The target is an NAD(P)-binding domain-containing protein from the fungal group leotiomyceta. Its binding site spans several helices and loops, where hydrophobic side chains lie among charged ones. The binder is a nanobody.

Target sequence: MASLRVLIFGGNGGIGQLIVDSMLTRSWHVTSVIRDSRQKADALRLGPKKGPKADILVCDLARMKDEDASKILTQVKPNYVVFAAGSMTNVNAVDRDAAKKIIKAAVSTLEVTKFLMISFPASRRKKAPWWDNTDYQAFLDETRAYPEIAEAKLNADEYLVAMAKQRNDESPDSFQAISLRPSWLSNAPSGRVHLGKTKFSGRVSRADVAAVAVSLLSRSDASGWFDLVDGSDDVESAVNNAVQNNLNSIHGEDLEQMYCKVR

Starting nanobody: QVQLVESGGGSVQAGGSLRLSCAASGVTEDLYVMGWFRQAPGKQREFVAAIYWSGGSTYYADSVKGRFTITRDNAKNTMYLQMDSLKPEDTAVYYCNAASLSDDAGFEQYWGQGTQVTVSS

The two are predicted to dock like this:
């Protein structure tokens, strides 16, 4: 869509750069938020050589205030928002707090109809009903090993669920909220995946995460939590299957508990 | 590429002590959390302890709290596990683990080869 406007946070990160490049190749209008003006040259290299380039905004998400998120959303008025940022030093400031400020601003911005956030499979409270005992034990071990990361990502994930519900209660079918939840990352070339209700333990390339993210954003019917690992399906087939068969990995979580936290 | 090498395993009688070491080499600026996991014969690998590299926060499995202490030496990119008051149930292969955020929202993970700890009753 030539008039489509996308705002991405973390657009200069490993996954973020691949998403920005893909969106520019599709002639989407991209505003990329980067941490530091020194990254601007790298950010402007993305996209086709003779095609559109991203607009660049500089904002250190670790120091973001509520008004900063509101200003950016009001200035850009995007149709879609992507959160692909992660902290090198403080997951609470970026992966939790900045994400929540941006979610709040996005839900409050009329033009925003889709929000996609990169999370991970350990961002949940309960055993997933499709996991076997090996999956569940791996989940418990990972959350015990990395509790600060798990807590930060889960807090943001649950907030997105609750805020999207508020928006959709007020304006039905106006807001698609997507949590894309890759397993451990690799730099392997694009390959085959499994998306939706997957095993817990796995690996997936950054290239495949970016391809799945853009494919989900291109749909009018994609909402929910989608776990992502290496598998046997090409990206488009995996996305079609996950959406058409409602393979939402939020299944098994306590939705009412999430909703109450924002009321 | 990050490589993790464990050392310090061995045999000890119940009530004894051992100290494990894990040296990390390769890309060290991306280390975020390091930890120990263990796998007893016939069982699934389980979490033991973790330490956050920048802030030094530590986390322990309930079964080892008060007996095991994880520490780090950032200058040497080396993590240690002091294991005191050892029990036969602590017998396992102990694996060093590292996780990192490589400039984005996702995570990368690395494992060592493992070192055997045997606690005799």
């Amino acid at each position: 869509m030539a008039s489509l406007r996308v705002l991405i946070f973390g657009g200069n990160g490993g996954i973020g750069q691949l998403i920005v490049d893909s969106m520019l190749t599709r002639s989407w209008h991209v505003t990329s938020v980067i941490r530091d003006s020194r990254q601007k040259a790298d950010a402007l290299r993305l996209g086709p050589k003779k095609g559109p380039k991203a607009d660049i905004l500089v904002c250190d998400l670790a120091r973001m205030k509520d008004e900063d998120a509101s200003k950016i959303l009001t200035q850009v008025k995007p149709n879609y928002v992507v959160f692909a940022a992660g902290s090198m030093t403080n997951v609470n400031a970026v992966d939790r707090d900045a994400a929540k400020k941006i979610i709040k601003a996005a839900v409050s911005t009329l033009e925003v109809t889709k929000f996609l956030m990169i999370s991970f499979p350990a961002s949940r409270r309960k055993k997933a009903p499709w996991w076997d005992n090996t999956d569940y034990q791996a989940f418990l071990d990972e959350t015990r090993a990395y509790p600060e990361i798990a807590e930060a990502k889960l807090n943001a994930d649950e907030y997105l669920v609750a805020m999207a519900k508020q928006r959709n209660d007020e304006s039905p079918d106006s807001f698609q909220a997507i949590s894309l939840r890759p397993s451990w990352l690799s730099n392997a070339p694009s390959g085959r995946v499994h998306l939706g209700k997957t095993k817990f333990s796995g690996r997936v390339s950054r290239a495949d995460v970016a391809a799945v993210a853009v494919s989900l954003l291109s749909r009018s019917d994609a909402s929910g939590w989608f776990d992502l690992v290496d598998g046997s399906d090409d990206v488009e087939s995996a996305v079609n299957n996950a959406v058409q068969n409602n393979l939402n990995s939020i299944h098994g979580e306590d939705l009412e508990q999430m909703y109450c936290k924002v009321r | 590429q990050v490589q993790l090498v464990e050392s310090g395993g061995g045999s000890v009688q119940a009530g004894g002590s051992l100290r494990l070491s894990c040296a990390a080499s390769g890309v060290t600026e991306d280390l975020y959390v390091m930890g120990w996991f263990r796998q007893a014969p016939g069982k699934q690998r389980e979490f033991v302890a973790a330490i956050y590299w920048s802030g030094g926060s530590t986390y322990y499995a309930d079964s080892v709290k008060g007996r095991f202490t994880i520490t780090r030496d950032n200058a040497k990119n080396t993590m240690y596990l002091q294991m005191d008051s050892l029990k036969p149930e602590d017998t396992a292969v102990y694996y060093c683990n590292a996780a990192s955020l490589s400039d984005d929202a996702g995570f990368e993970q690395y494992w060592g080869q493992g070192t055997q700890v045997t606690v005799s009753s």

Both chains are numbered sequentially, without an antibody numbering scheme. Initially, the nanobody's CDR3 loop reaches target Ile15, Lys153, Trp184 and Arg206, while CDR1, CDR2 and the framework lie mainly along target Thr134 to Ile149.

All structures and binding outcomes here come from computation rather than measurement. Each trial mutates the parent sequence, meaning the best nanobody so far.

## Trial 1

Q: In CDR3, Ser102 grazes target Arg206 and Gln109 rests on target Trp184. What follows from Ser102 to Asp and Gln109 to Ala?

A: The variant scores below the parent sequence. Asp102 forms a salt bridge with target Arg206 and Ala109 still touches the tryptophan, but binder Asp104 loses a hydrogen bond to target Gly14. This and other lost contacts may outweigh the new bridge.

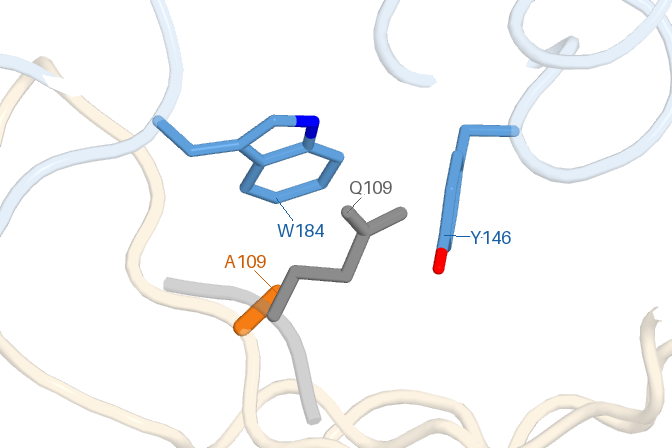
Gln109 to Ala beside target Tyr146 and Trp184, with the old side chain gray, the new orange and target residues blue. Here and below, any dashes link polar atoms that lie close in one sampled model; the discussion ignores those that don't recur across predictions.

## Trial 2

Q: CDR2's Tyr52 lies against target Glu148, and CDR3's Leu101 brushes target Met88. How do Tyr52 to Phe and Leu101 to Ile fare?

A: This design is predicted to bind far worse. Phe52 only skims target Ala145, Ile101 meets target Thr89, and framework Gln44 loses its hydrogen bond to target Thr134. These modest shifts do not clearly explain so large a drop.

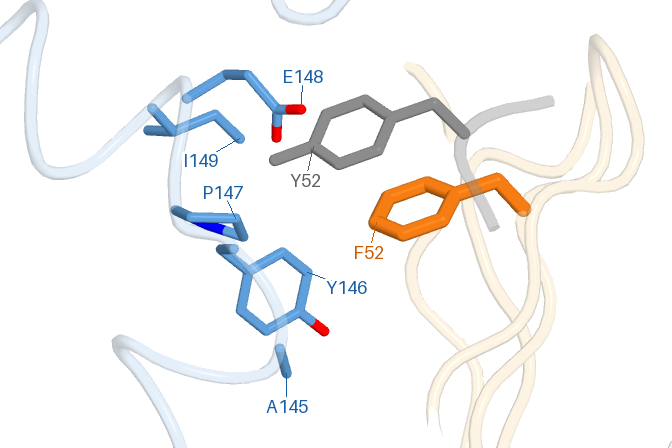
Tyr52 to Phe beside target Ala145 through Ile149.

## Trial 3

Q: In CDR2, Tyr52 touches target Glu148, while Tyr59 hydrogen-bonds to it and leans on target Pro147. What about Tyr52 to Phe with Tyr59 to Leu?

A: The pair is far inferior by the score. The binder cannot be placed reliably, so its new contacts are unknown. Leucine cannot supply Tyr59's hydrogen bond, which may contribute.

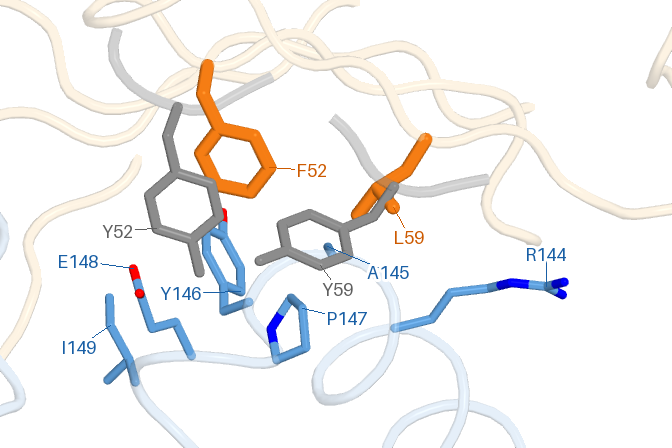
Tyr52 to Phe and Tyr59 to Leu, with target Arg144 through Ile149.

## Trial 4

Q: CDR1's Val33 contacts target Tyr146, and CDR2's Ala50 just reaches target Ala145. What comes of Val33 to Phe and Ala50 to Met?

A: The result scores far below the parent sequence. Both new side chains meet target Tyr146, and Phe33 adds target Trp184. However, framework Gln44 and Phe47 lose hydrogen bonds to target Thr134 and Asp141, suggesting that the added bulk displaces the framework.

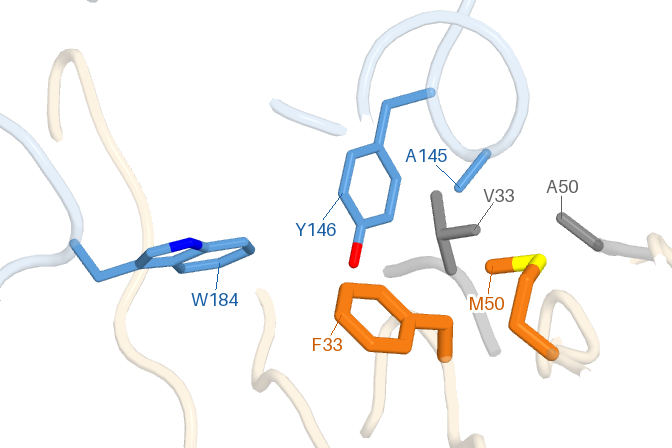
Val33 to Phe and Ala50 to Met, with target Ala145, Tyr146 and Trp184.

## Trial 5

Q: CDR3's Phe107 sits among target Phe120, Ile149, Lys153 and Trp184, and Gln109 touches that same tryptophan. How do Phe107 to Tyr and Gln109 to Arg compare?

A: The variant is predicted to bind better and becomes the parent sequence. Tyr107 keeps the ring's contacts and a backbone hydrogen bond with target Leu185. Arg109 stays on the tryptophan while forming a salt bridge with target Glu142. That charge pair is a plausible cause, though neither mutation is tested alone.

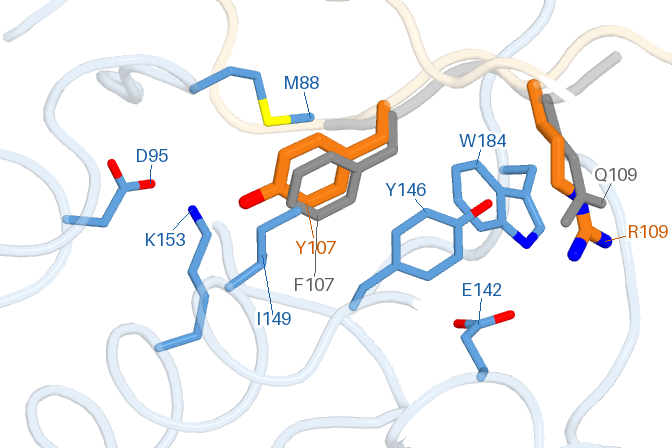
Phe107 to Tyr and Gln109 to Arg, with target Glu142, Ile149, Lys153 and Trp184.

## Trial 6

Q: CDR3's Ala105 nestles against target Ala84, Ala85 and Ile118, while Arg109 engages target Glu142 and Trp184. What do Ala105 to Thr and Arg109 to Ser do?

A: Predicted binding is far worse, and no dependable model of the complex emerges. Serine cannot maintain the salt bridge, and threonine's polar branch may suit its nonpolar surroundings poorly.

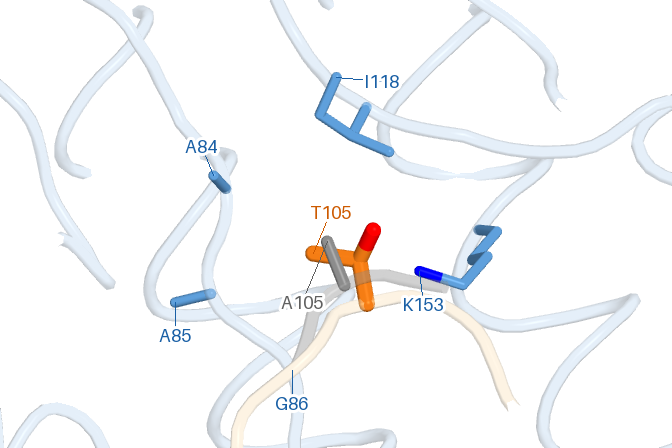
Ala105 to Thr near target Ala84, Ala85, Ile118 and Lys153.

## Trial 7

Q: CDR3's Tyr107 contacts target Phe120, Ile149, Lys153 and Trp184, and Arg109 pairs with target Glu142. What is the effect of Tyr107 to Val and Arg109 to Met?

A: By the score, this design is far inferior. Val107 retains the backbone hydrogen bond but, of those four neighbours, reaches only the tryptophan. Met109 touches target Tyr146 and Trp184 without a salt bridge. Losing the ring and the charge together probably accounts for the drop.

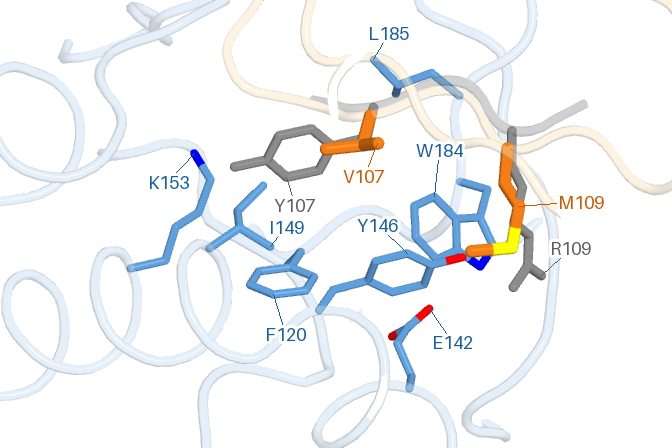
Tyr107 to Val and Arg109 to Met, with target Phe120, Glu142, Tyr146 and Trp184.

## Trial 8

Q: CDR1's Tyr32 lies on target Met88 and Ile149, and CDR3's Tyr107 occupies the pocket by target Phe120. How do Tyr32 to Leu and Tyr107 to Phe perform?

A: They score below the parent sequence. Leu32 keeps only target Ile149, while Phe107 preserves the pocket contacts. The missing hydroxyl at binder position 107 might matter, but the contacts do not establish a cause.

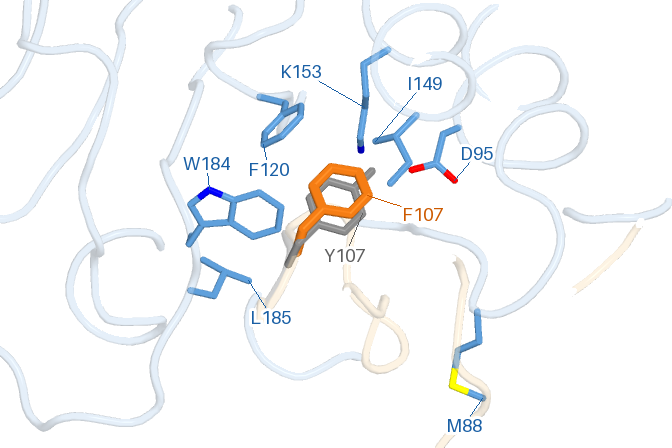
Tyr107 to Phe among target Asp95, Phe120, Ile149, Lys153 and Trp184.

## Trial 9

Q: CDR1's Tyr32 touches target Met88 and Ile149, and CDR3's Ala99 touches target Tyr146 and Trp184. What happens with Tyr32 to Thr and Ala99 to Gly?

A: The nanobody is predicted to bind far worse. Thr32 retains target Met88, Gly99 makes no lasting contact, and framework Gln44 and Phe47 lose their hydrogen bonds. Glycine may leave a gap by the aromatic rings and loosen CDR3, although its effect is not isolated.

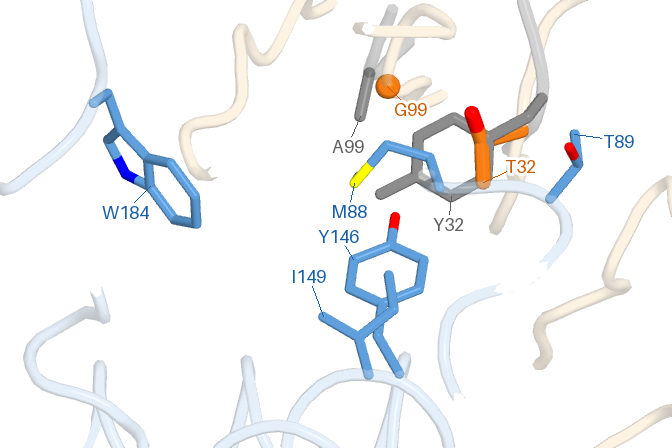
Tyr32 to Thr and Ala99 to Gly, with target Met88, Tyr146, Ile149 and Trp184.

## Trial 10

Q: CDR1's Leu31 has no consistent target partner, and CDR3's Leu101 rests on target Met88. Where do Leu31 to Ile and Leu101 to Arg lead?

A: The design is superior by the score, and both mutations carry forward. Ile31 merely brushes target Met88. Arg101 lies along target Gly86 and Met88, hydrogen-bonds to the backbone of target Ser87 and forms a salt bridge with target Asp95. These polar gains likely outweigh the nearby positive charge of target Lys153, though Ile31 may also contribute.

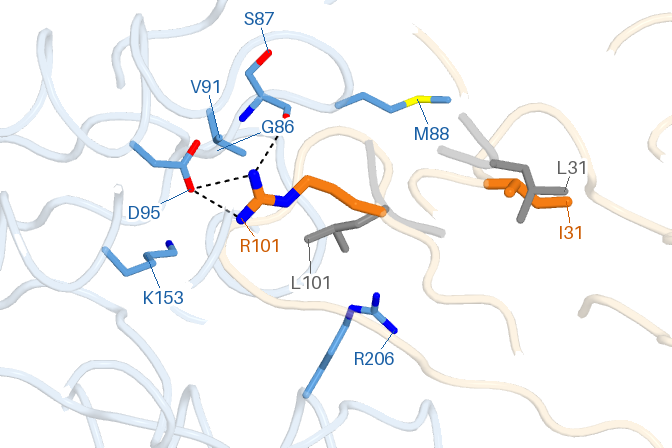
Leu101 to Arg and Leu31 to Ile, with target Ser87, Met88, Asp95 and Lys153.

## Trial 11

Q: CDR2's Ser54 touches target Thr89, and CDR3's Asn97 hydrogen-bonds to target Tyr146. What results from Ser54 to Arg and Asn97 to Tyr?

A: The variant scores below the parent sequence. Both positions keep their partners, but Tyr97 makes contact without the hydrogen bond, and binder Ser57 loses its bond to target Glu148. Larger side chains may disturb this polar fit.

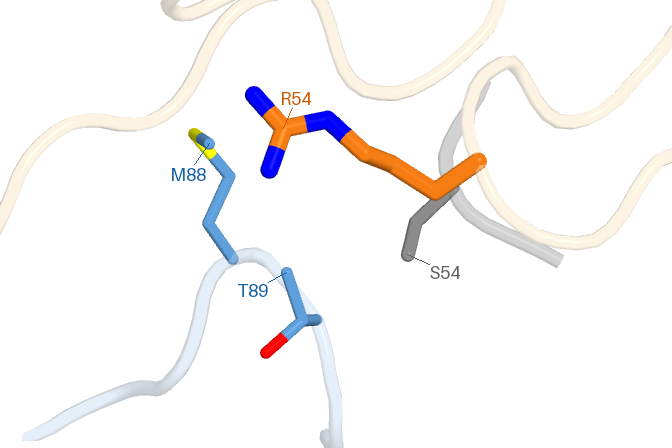
Ser54 to Arg beside target Met88 and Thr89.

## Trial 12

Q: CDR1's Tyr32 now contacts target Met88, Thr89, Val91 and Ile149, while CDR3's Ser102 grazes that methionine. How do Tyr32 to Ala and Ser102 to Leu fare?

A: The score is about level, and the parent sequence stays. Ala32 scarcely reaches target Met88 and Leu102 finds no steady partner, while binder Asp103 gains a backbone hydrogen bond with target Gly14. The tyrosine ring seems dispensable, unless that gain masks its loss.

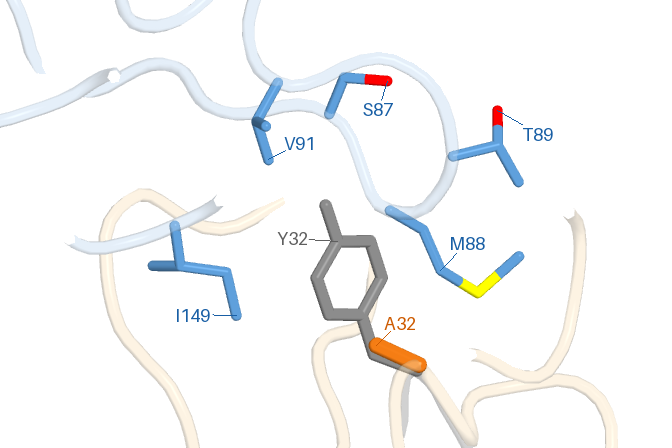
Tyr32 to Ala near target Met88, Thr89, Val91 and Ile149.

## Trial 13

Q: With CDR1's Tyr32 on those same target residues and CDR3's Ala99 against target Tyr146 and Trp184, what do Tyr32 to Glu and Ala99 to Val bring?

A: This design scores above the parent sequence and replaces it. Glu32 touches target Met88 and Ile149, Val99 keeps both aromatic partners, and binder Tyr52 gains a hydrogen bond to the backbone of target Ile149. Valine may fill the space by the rings more fully, but the credit belongs to the pair.

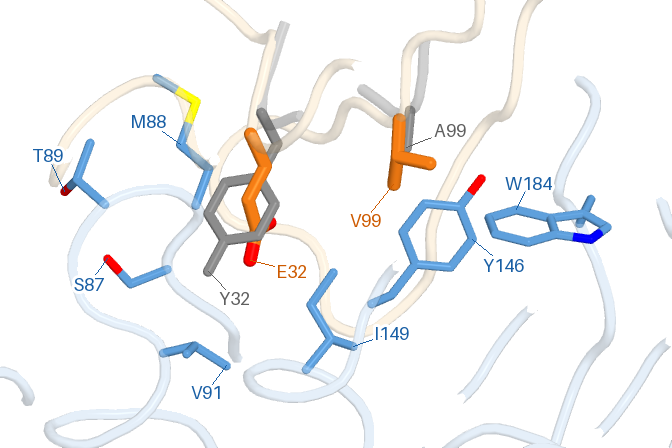
Tyr32 to Glu and Ala99 to Val, with target Met88, Tyr146, Ile149 and Trp184.

## Trial 14

Q: CDR1's Asp30 skims target Met88. CDR3's Ala105 touches target Ala84 and Ile118, its backbone hydrogen-bonded to target Lys153. What about Asp30 to Glu and Ala105 to Pro?

A: Predicted binding is about unchanged, so neither is kept. Glu30 remains peripheral. Pro105 retains alanine's contacts and adds target Ile15 and Ala85, perhaps offset by contacts lost at binder Tyr107 and Glu108.

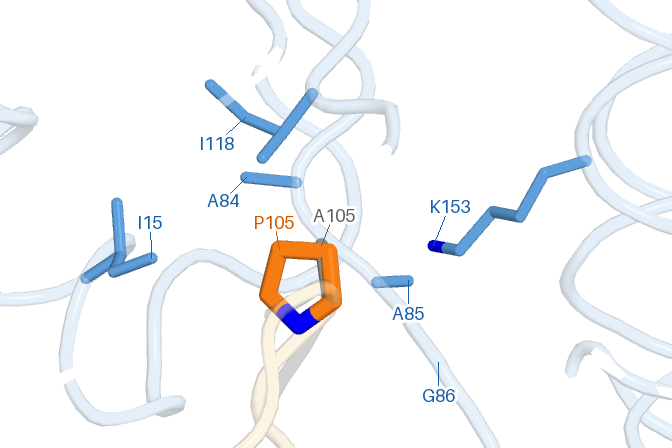
Ala105 to Pro among target Ile15, Ala84, Ala85, Ile118 and Lys153.

## Trial 15

Q: CDR1's Asp30 brushes target Met88. CDR2's Tyr52 lies on target Tyr146 and Glu148 and hydrogen-bonds to the backbone of target Glu148 and Ile149. What follows from Asp30 to Ser and Tyr52 to Pro?

A: The variant scores about the same, and the parent sequence stands. Ser30 still hardly meets the target, Pro52 has no persistent contact, and binder Asp103 gains a backbone hydrogen bond with target Gly14. The contacts do not explain why proline is tolerated when both Phe52 designs scored poorly, though the parent sequence and accompanying mutations differ.

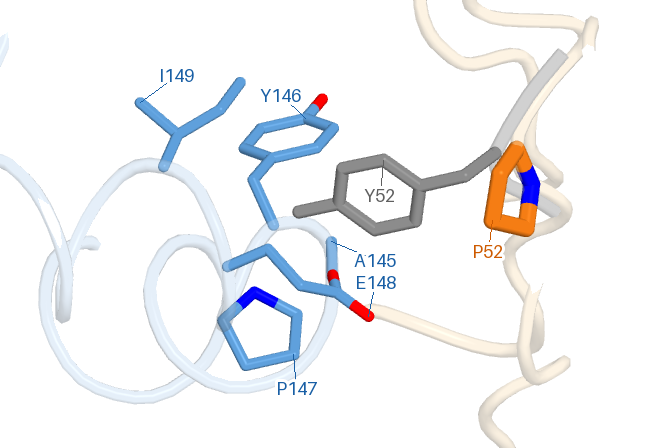
Tyr52 to Pro beside target Ala145 through Ile149.

## What the predictions favor

The best design comes from trial 13 and is predicted to bind far better than the starting nanobody. It carries Leu31 to Ile, Tyr32 to Glu, Ala99 to Val, Leu101 to Arg, Phe107 to Tyr and Gln109 to Arg.

Final sequence: QVQLVESGGGSVQAGGSLRLSCAASGVTEDIEVMGWFRQAPGKQREFVAAIYWSGGSTYYADSVKGRFTITRDNAKNTMYLQMDSLKPEDTAVYYCNAVSRSDDAGYERYWGQGTQVTVSS

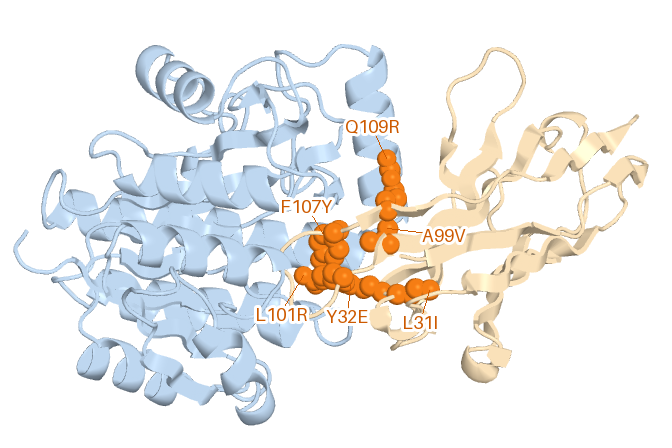
The final complex, with the target pale blue, the binder pale orange and side chains that differ from the start as orange spheres.

Because mutations come in pairs, preferences at single positions are inferences. The predictions favor a CDR3 with a hydrophobic centre: an aromatic ring, preferably tyrosine, at 107, valine at 99 against target Tyr146 and Trp184, and alanine or proline at 105. Around it they favor complementary charges, with binder Arg101 and Arg109 facing target Asp95 and Glu142, binder Asp103 facing target Arg35, and binder Asp104 and Glu108 facing target Arg206.

They also favor keeping the hydrogen bonds made by binder Gln44, Tyr59, Asn97 and the Phe47 backbone. Binder positions 30 and 32 appear more forgiving, while 52 remains unresolved. The binder changes to avoid are added bulk at 33 and 50 together or at 54 and 97 together, glycine at 99, a small side chain at 107, and loss of the positive charge at 109.